# Substitutions in a minibinder against TsaE

The target is the tRNA threonylcarbamoyladenosine biosynthesis protein TsaE from Verrucomicrobiota.

Target sequence: MRGAVAEILRSGVASADVRDTLSIAEKFAGELSDGAFIALYGDLGAGKTAFVKGLAAGLGIAETVKSPSFNICAYYAAEPLSLVHVDAYRLGGAPDFENLMIDEFAPGPKVVCVEWPQAVEEAIPSDALRIRIECAGNGRVIRMD

Starting binder sequence: GYSRELRKRIVRAYAEVRKELGYNPFLPPEIQEKLYKSADFEGMSDEEIEAAVRKFLEENKDDPIIAANR

Predicted structure:
């Protein structure tokens, strides 16, 4: 993946607050293509859902984005790319992820973003965009592998 | 259980029927399993699968998870 925001994320970008995280993700969304798969790592409270809200805003999604939680998946229609937001926290492994049948339920152009990808690591594509949000003092550092 | 290909046909039928009924594109995994058990899908045509899926949604419209999915 190429792009100005992608390059900055590979170097690590400081985020002082939730508004920075939203802004970074919104700009990053403008560089995404159909089939993009984002694996989003971070502890509880690290800002993962804020990052997903930023992605949604950058994709032109007006709906309120919430963690899917017990529903596992949420779908947000947009053009040219829809967003599929997965919370894998409660999944027991890669077969559980594969049984979500994401491509069959949402066959159109899309970005898939998975929170808690550790639970389903073997199902994460080798070309996934692995983004880590880590605490750094009072703020965060957002980094893409 | 059903082959992965038959499951795909069932899910694709849901993807069409839910548009008419105003449902979310996704079914949670628990509800997917309930759908798979709702009929004997083996050997059905795509039209028969669609009718069975429609029947499932109507019969389960009061399930809290299905109702919240609208």
């Amino acid at each position: 993946m190429r792009g100005a925001v992608a390059e900055i994320l590979r170097s690590g970008v400081a985020s002082a607050d939730v508004r920075d995280t939203l802004s970074i993700a919104e700009k990053f969304a403008g560089e995404l293509s159909d089939g993009a798969f984002i694996a989003l790592y971070g502890d509880l409270g690290a800002g993962k859902t804020a990052f997903v809200k930023g992605l949604a805003a950058g994709l032109g999604i007006a709906e309120t984005v919430k963690s899917p939680s017990f529903n596992i998946c949420a779908y947000y229609a947009a053009e040219p790319l829809s967003l599929v937001h997965v919370d894998a926290y409660r999944l027991g492994g890669a077969p559980d992820f594969e049984n979500l049948m994401i491509d069959e339920f949402a066959p159109g152009p899309k970005v898939v973003c998975v929170e808690w990808p550790q639970a389903v690591e073997e199902a994460i594509p080798s070309d996934a965009l692995r983004i880590r949000i880590e605490c750094a003092g009072n703020g965060r550092v957002i980094r893409m592998d | 259980g059903y082959s992965r290909e038959l499951r795909k046909r069932i899910v694709r039928a849901y993807a069409e029927v839910r548009k008419e009924l105003g449902y979310n594109p996704f079914l949670p995994p628990e509800i997917q399993e309930k759908l798979y058990k709702s009929a004997d899908f083996e050997g059905m045509s795509d039209e028969e699968i669609e009718a069975a899926v429609r029947k499932f949604l109507e019969e389960n419209k009061d399930d809290p998870i299905i109702a919240a999915n609208r």

All structures here are computed models, and the effects on binding are estimates that no experiment has tested.

1. What happens when the binder takes R4M and A15M, both in helix 1? The starting design, which is the first parent sequence, has no reliable placement on the target, so neither old residue has contacts to describe. Predicted binding is essentially unchanged. The variant cannot be placed reliably either, and the methionines are not kept.

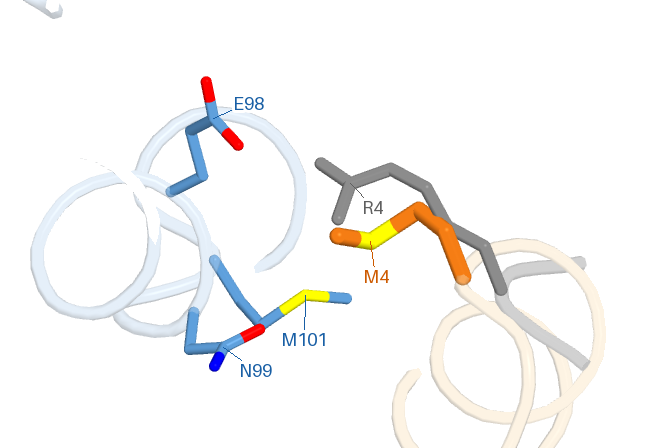
R4M is shown near target E98, N99 and M101, with the old side chain gray, the new one orange and target residues blue. These views use one predicted model apiece and draw its polar contacts as dashes; the text goes by what most predictions agree on, which may be fewer bonds.

2. How does the binder fare with V11W in helix 1 and Q32I in helix 2? The partners of both old residues are still unknown. This variant is a poorer predicted binder, so the parent sequence stays. Its position on the target remains uncertain, and the loss cannot be assigned to either substitution.

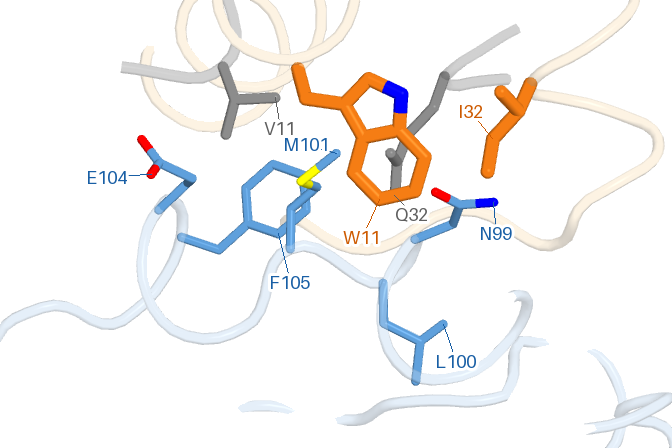
V11W and Q32I appear with target N99, L100, M101, E104 and F105.

3. What is the effect of K8L in helix 1 together with Q32E in helix 2? These remove a positive charge and add a negative one at binder positions with no established contacts yet. The modelled interaction gets weaker, and both are dropped. There is no dependable complex from which to read a cause.

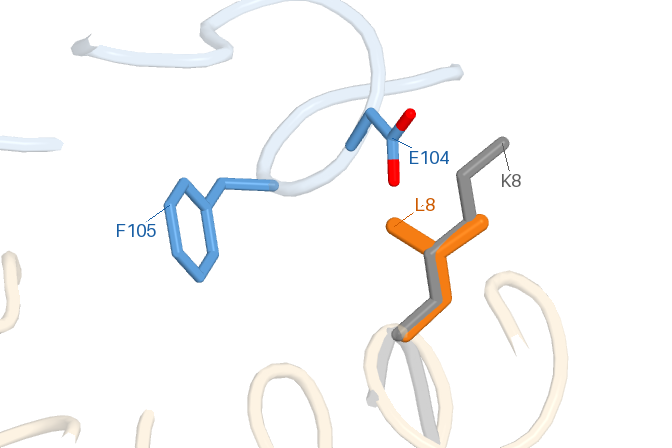
K8L is shown near target E104 and F105, with the old binder laid onto the new pose.

4. What does L27N do in the loop between the binder's first two helices? The leucine has no contacts that can be trusted. Predicted binding is improved, and this variant becomes the parent sequence. The binder now has a defined position on the target, although its N27 makes no consistent contact there. The contacts do not explain the gain; an effect on the loop's shape is one possibility.

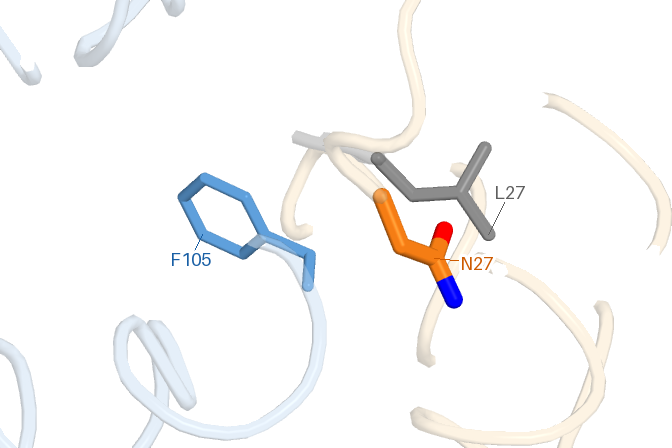
L27N is drawn with target F105.

5. What follows from V11I, which adds one carbon to a side chain in helix 1? In the parent sequence, V11 rests against target M101. The result is a large predicted loss, and valine stays. The variant no longer settles into a credible complex, which suggests that this position has little tolerance for extra bulk.

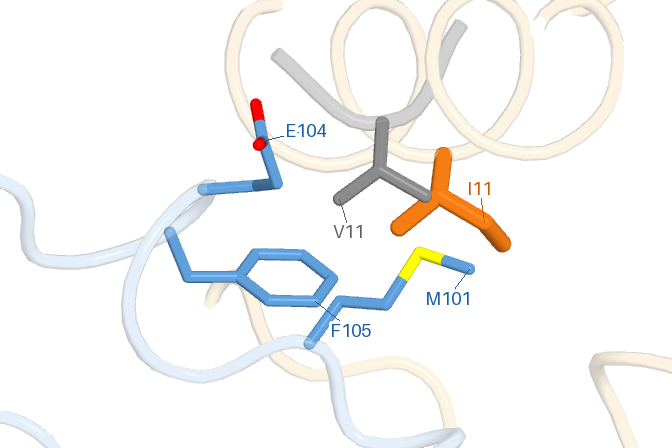
V11I is shown beside target M101, E104 and F105.

6. How does A15L, one turn farther along helix 1, affect the binder? The alanine's methyl group lies against target F105. Predicted binding is sharply reduced, and the substitution is discarded. With leucine the binder's placement becomes uncertain. A small side chain probably lets the helix approach the aromatic ring more closely than leucine allows.

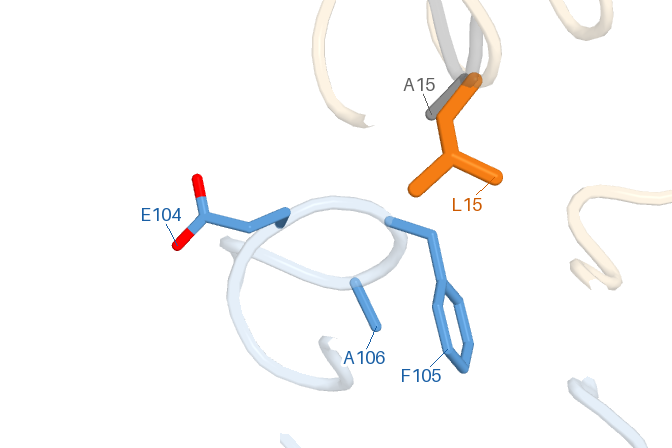
A15L appears near target E104, F105 and A106, with the variant laid onto the earlier design's pose.

7. What comes of N24M in the binder's loop? The asparagine forms a hydrogen bond to the backbone of target Y75. The substitution is predicted to be harmful and is not kept. No trustworthy arrangement emerges for the variant, plausibly because methionine lacks the amide group with which asparagine can secure a loop to a neighboring backbone.

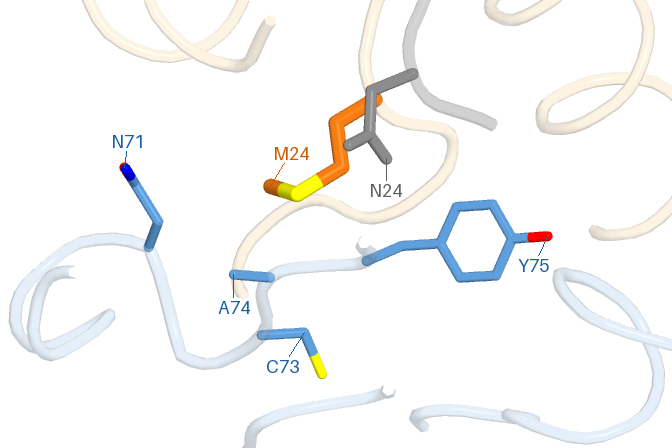
N24M is shown with target N71, C73, A74 and Y75.

8. What happens with R12L in helix 1? The binder's arginine forms a salt bridge with target E104. The modelled interaction gets weaker, so arginine remains. The variant has no well-defined position on the target, and a likely cause is that neutral leucine cannot pair with the glutamate's negative charge.

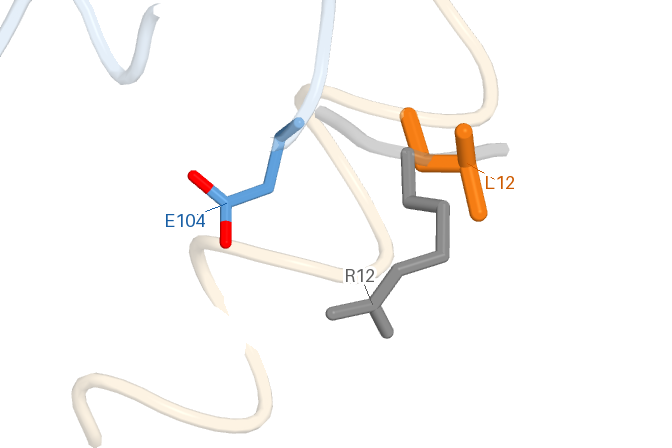
R12L is drawn beside target E104.

9. How does the binder respond to K19R, an exchange of positive side chains in helix 1? The lysine only grazes target F105 and P107. The variant is a better predicted binder and becomes the parent sequence, carrying both L27N and K19R. Its R19 forms a hydrogen bond to the backbone of target F105. Arginine's longer reach and broad guanidinium group probably make that backbone easier to engage.

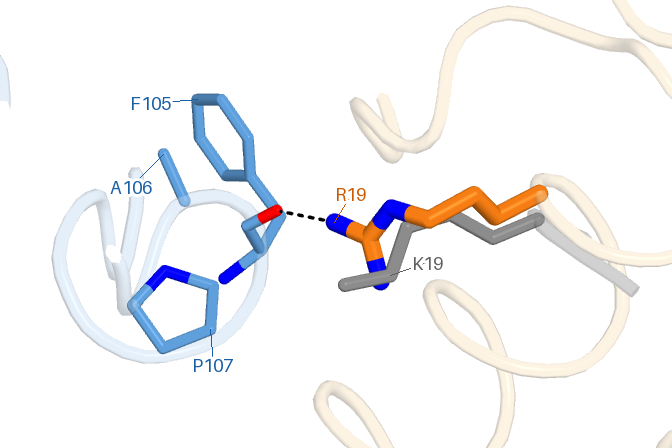
K19R appears with target F105, A106 and P107.

10. What does R12L do now that the binder has R19? In this parent sequence, R12 lies against target E104 as well as forming a salt bridge with it. Predicted binding is greatly reduced, and R12 is retained. Once more the leucine variant cannot be placed with confidence, so the new hydrogen bond at binder position 19 apparently does not make up for the charge pair.

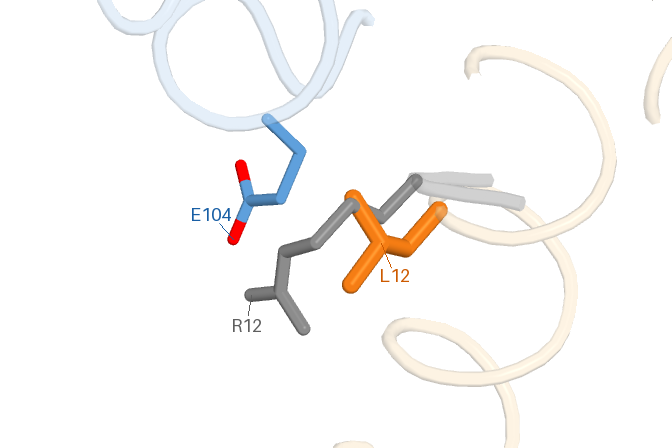
R12L is shown next to target E104.

11. What is the result of P28Y in the binder's loop? The proline has no lasting contact with the target. The modelled interaction gets much weaker, and proline stays. The tyrosine meets target N71, and the binder shifts: its V11 and N27 gain contact with target F105, while its F26 gains target Y75 and loses target L100. Proline may matter by restraining the loop, a role the added contacts would not replace.

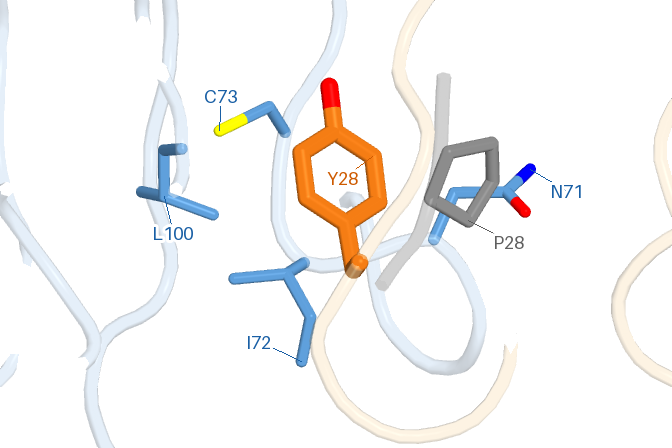
P28Y is drawn with target N71, I72, C73 and L100.

12. How do R7K in helix 1 and P25L in the loop act together? Binder R7 hydrogen-bonds to target N99 and touches M101, while binder P25 sits against target Y75 and F105. The pair gives a predicted loss and is set aside. K7 keeps the contact with target M101 but not the hydrogen bond; L25 keeps both aromatic partners and adds a backbone-to-backbone hydrogen bond with target Y75. The binder also moves, losing the bond from its N24 to target Y75 and the contact of its F26 with target L100. These losses may outweigh the new bond, though neither substitution is isolated.

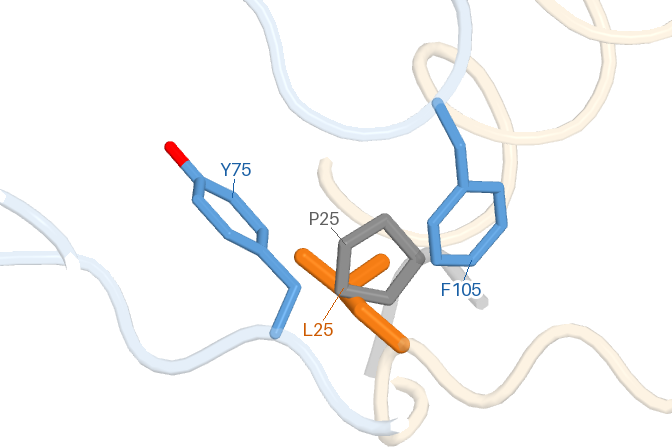
P25L is shown near target Y75 and F105, with the old binder laid onto the new pose.

13. What does R4A do near the start of helix 1? The binder's arginine hydrogen-bonds to target N99 and to the backbone of target E98. Predicted binding is reduced, so the parent sequence stands. Alanine makes no persistent contact, and binder R7 also loses its bond to target N99. The two arginines may support one polar network in this parent sequence.

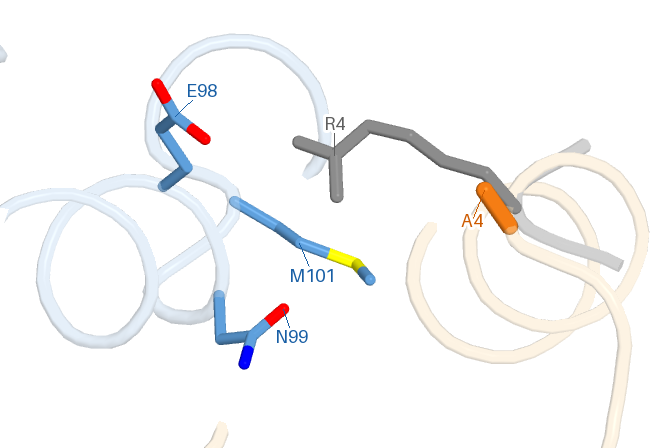
R4A appears beside target E98, N99 and M101.

14. How does N24M fare in the parent sequence that includes K19R? The binder's loop asparagine still bonds to the backbone of target Y75. This variant is a far poorer predicted binder and is dropped. As before, methionine leaves the complex poorly defined, which supports the idea that the hydrogen bond helps anchor the loop.

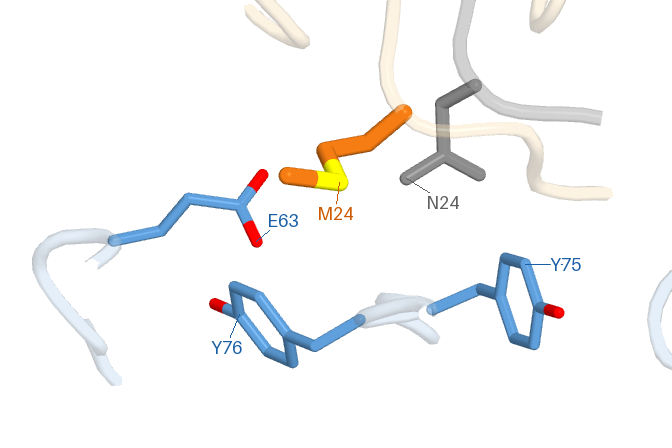
N24M is drawn with target E63, Y75 and Y76.

15. What happens when F26Y in the loop is combined with R70Q at the binder's C terminus? F26 nestles against target C73, L100 and F105, while R70 only brushes target E63. Predicted binding is greatly improved, and both substitutions enter the parent sequence. Y26 touches target N71, C73 and F105 and hydrogen-bonds to the N71 backbone, and Q70 also bonds to target N71. Binder N24 gains packing against target Y75, while binder P25 loses target F105. Tyrosine's hydroxyl and glutamine's amide plausibly add polar anchors beside the hydrophobic contacts, but their contributions cannot be separated.

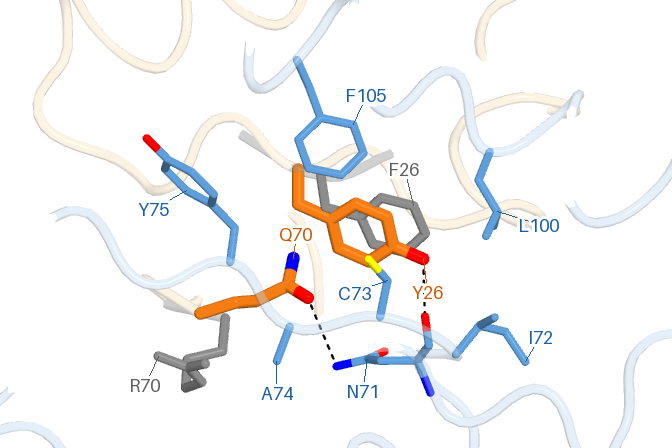
F26Y and R70Q are shown with target residues including N71, C73, Y75, L100 and F105.

16. What is the effect of Y26I at that same loop position? The binder's tyrosine contacts target N71, C73 and F105 and bonds to the N71 backbone. The substitution is predicted to be harmful, so tyrosine is kept. Isoleucine lies against target C73, A74, Y75 and F105, and binder R4 gains contact with target M101, but the hydrogen bond from position 26 is gone. Nonpolar packing alone seems to suit this site less than a ring bearing a hydroxyl.

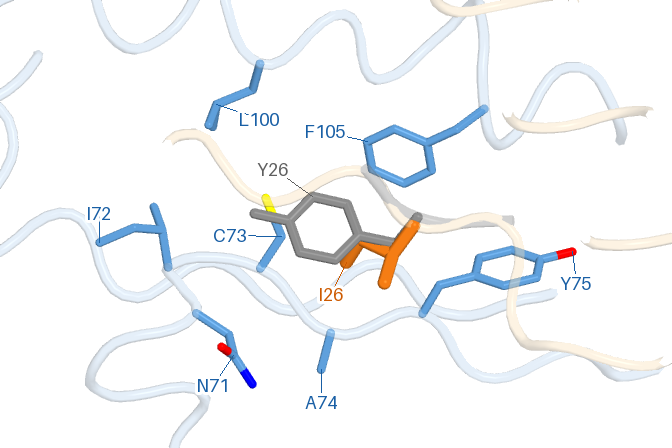
Y26I appears among target residues including N71, C73, A74, Y75 and F105.

17. How does R12M, which puts a long neutral side chain in helix 1, affect the binder? R12 has both close packing and a salt bridge with target E104. The modelled interaction gets weaker, and the parent sequence is retained. Methionine still touches target E104, and binder R4 picks up target M101, but the salt bridge is lost. Together with the leucine variants, this points to charge as the important feature of position 12.

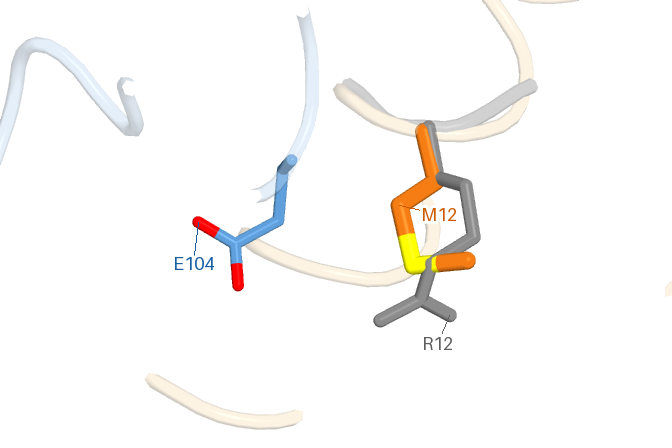
R12M is shown beside target E104.

18. What do V11I in helix 1 and P28Y in the loop do in combination? Binder V11 sits against target M101 and E104, and binder P28 makes only glancing contact with target N71. The predicted loss is large, and neither is kept. I11 adds target F105 to valine's partners, Y28 meets target F70, N71 and I72, and binder N27 touches target F105 and bonds to the backbone of target L100. However, binder Y26 loses its bond to target N71 and its contact with target F105. Disturbing Y26 may cost more than the new contacts supply, and each substitution was also predicted to be very harmful alone.

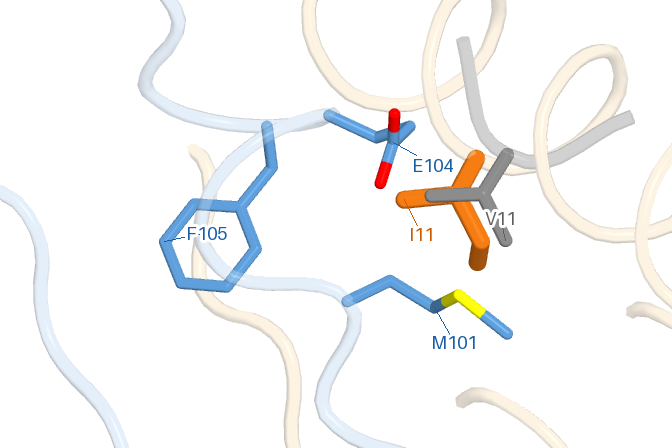
V11I is drawn with target M101, E104 and F105.

The best design overall is variant 15, which carries K19R, F26Y, L27N and R70Q. It is a far better predicted binder than the starting design, and its interface is modelled with confidence.

Final binder sequence: GYSRELRKRIVRAYAEVRRELGYNPYNPPEIQEKLYKSADFEGMSDEEIEAAVRKFLEENKDDPIIAANQ

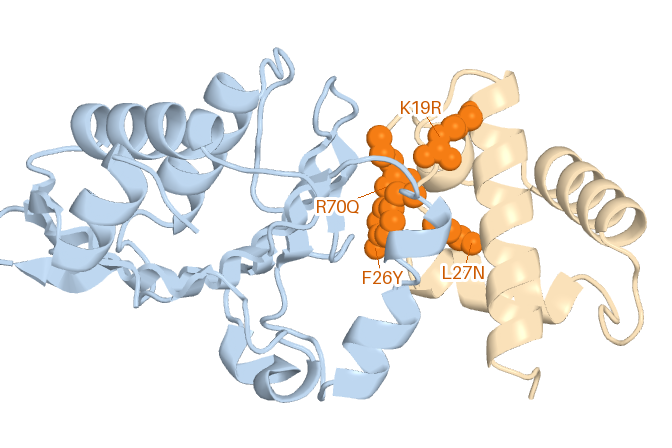
The whole final complex is shown with the target pale blue, the binder pale orange and the side chains that differ from the start as orange spheres.

Against this target, the predictions favor a binder helix that combines small nonpolar side chains with long positive ones. Binder V11 and A15 fit against target M101 and F105, respectively, and binder K8 lies along target M101 and E104. Among the binder's arginines, R12 pairs with target E104, R19 bonds to the backbone of target F105, and R7 bonds to target N99. Arginine is also favored over alanine at binder position 4, although it is not among the final design's main contacts.

In the binder's loop, the predictions favor side chains that can hydrogen-bond to the target's backbone: N24 to target Y75, and Y26 to target N71, with its ring against target C73 and F105. Binder Q70, introduced along with Y26, also bonds to target N71. Binder P25 rests on target Y75, and in helix 2, P29 covers target I72 and L100 while Q32 bonds to the backbone of target N99, though no variant tests these three individually. Binder N27 and P28 are favored despite little direct contact, perhaps because they shape the loop.

The predictions disfavor extra bulk at binder positions 11 and 15, neutral replacements at 12, methionine at 24, isoleucine at 26 and tyrosine at 28. Variants that add contacts while disturbing existing ones can be much poorer predicted binders.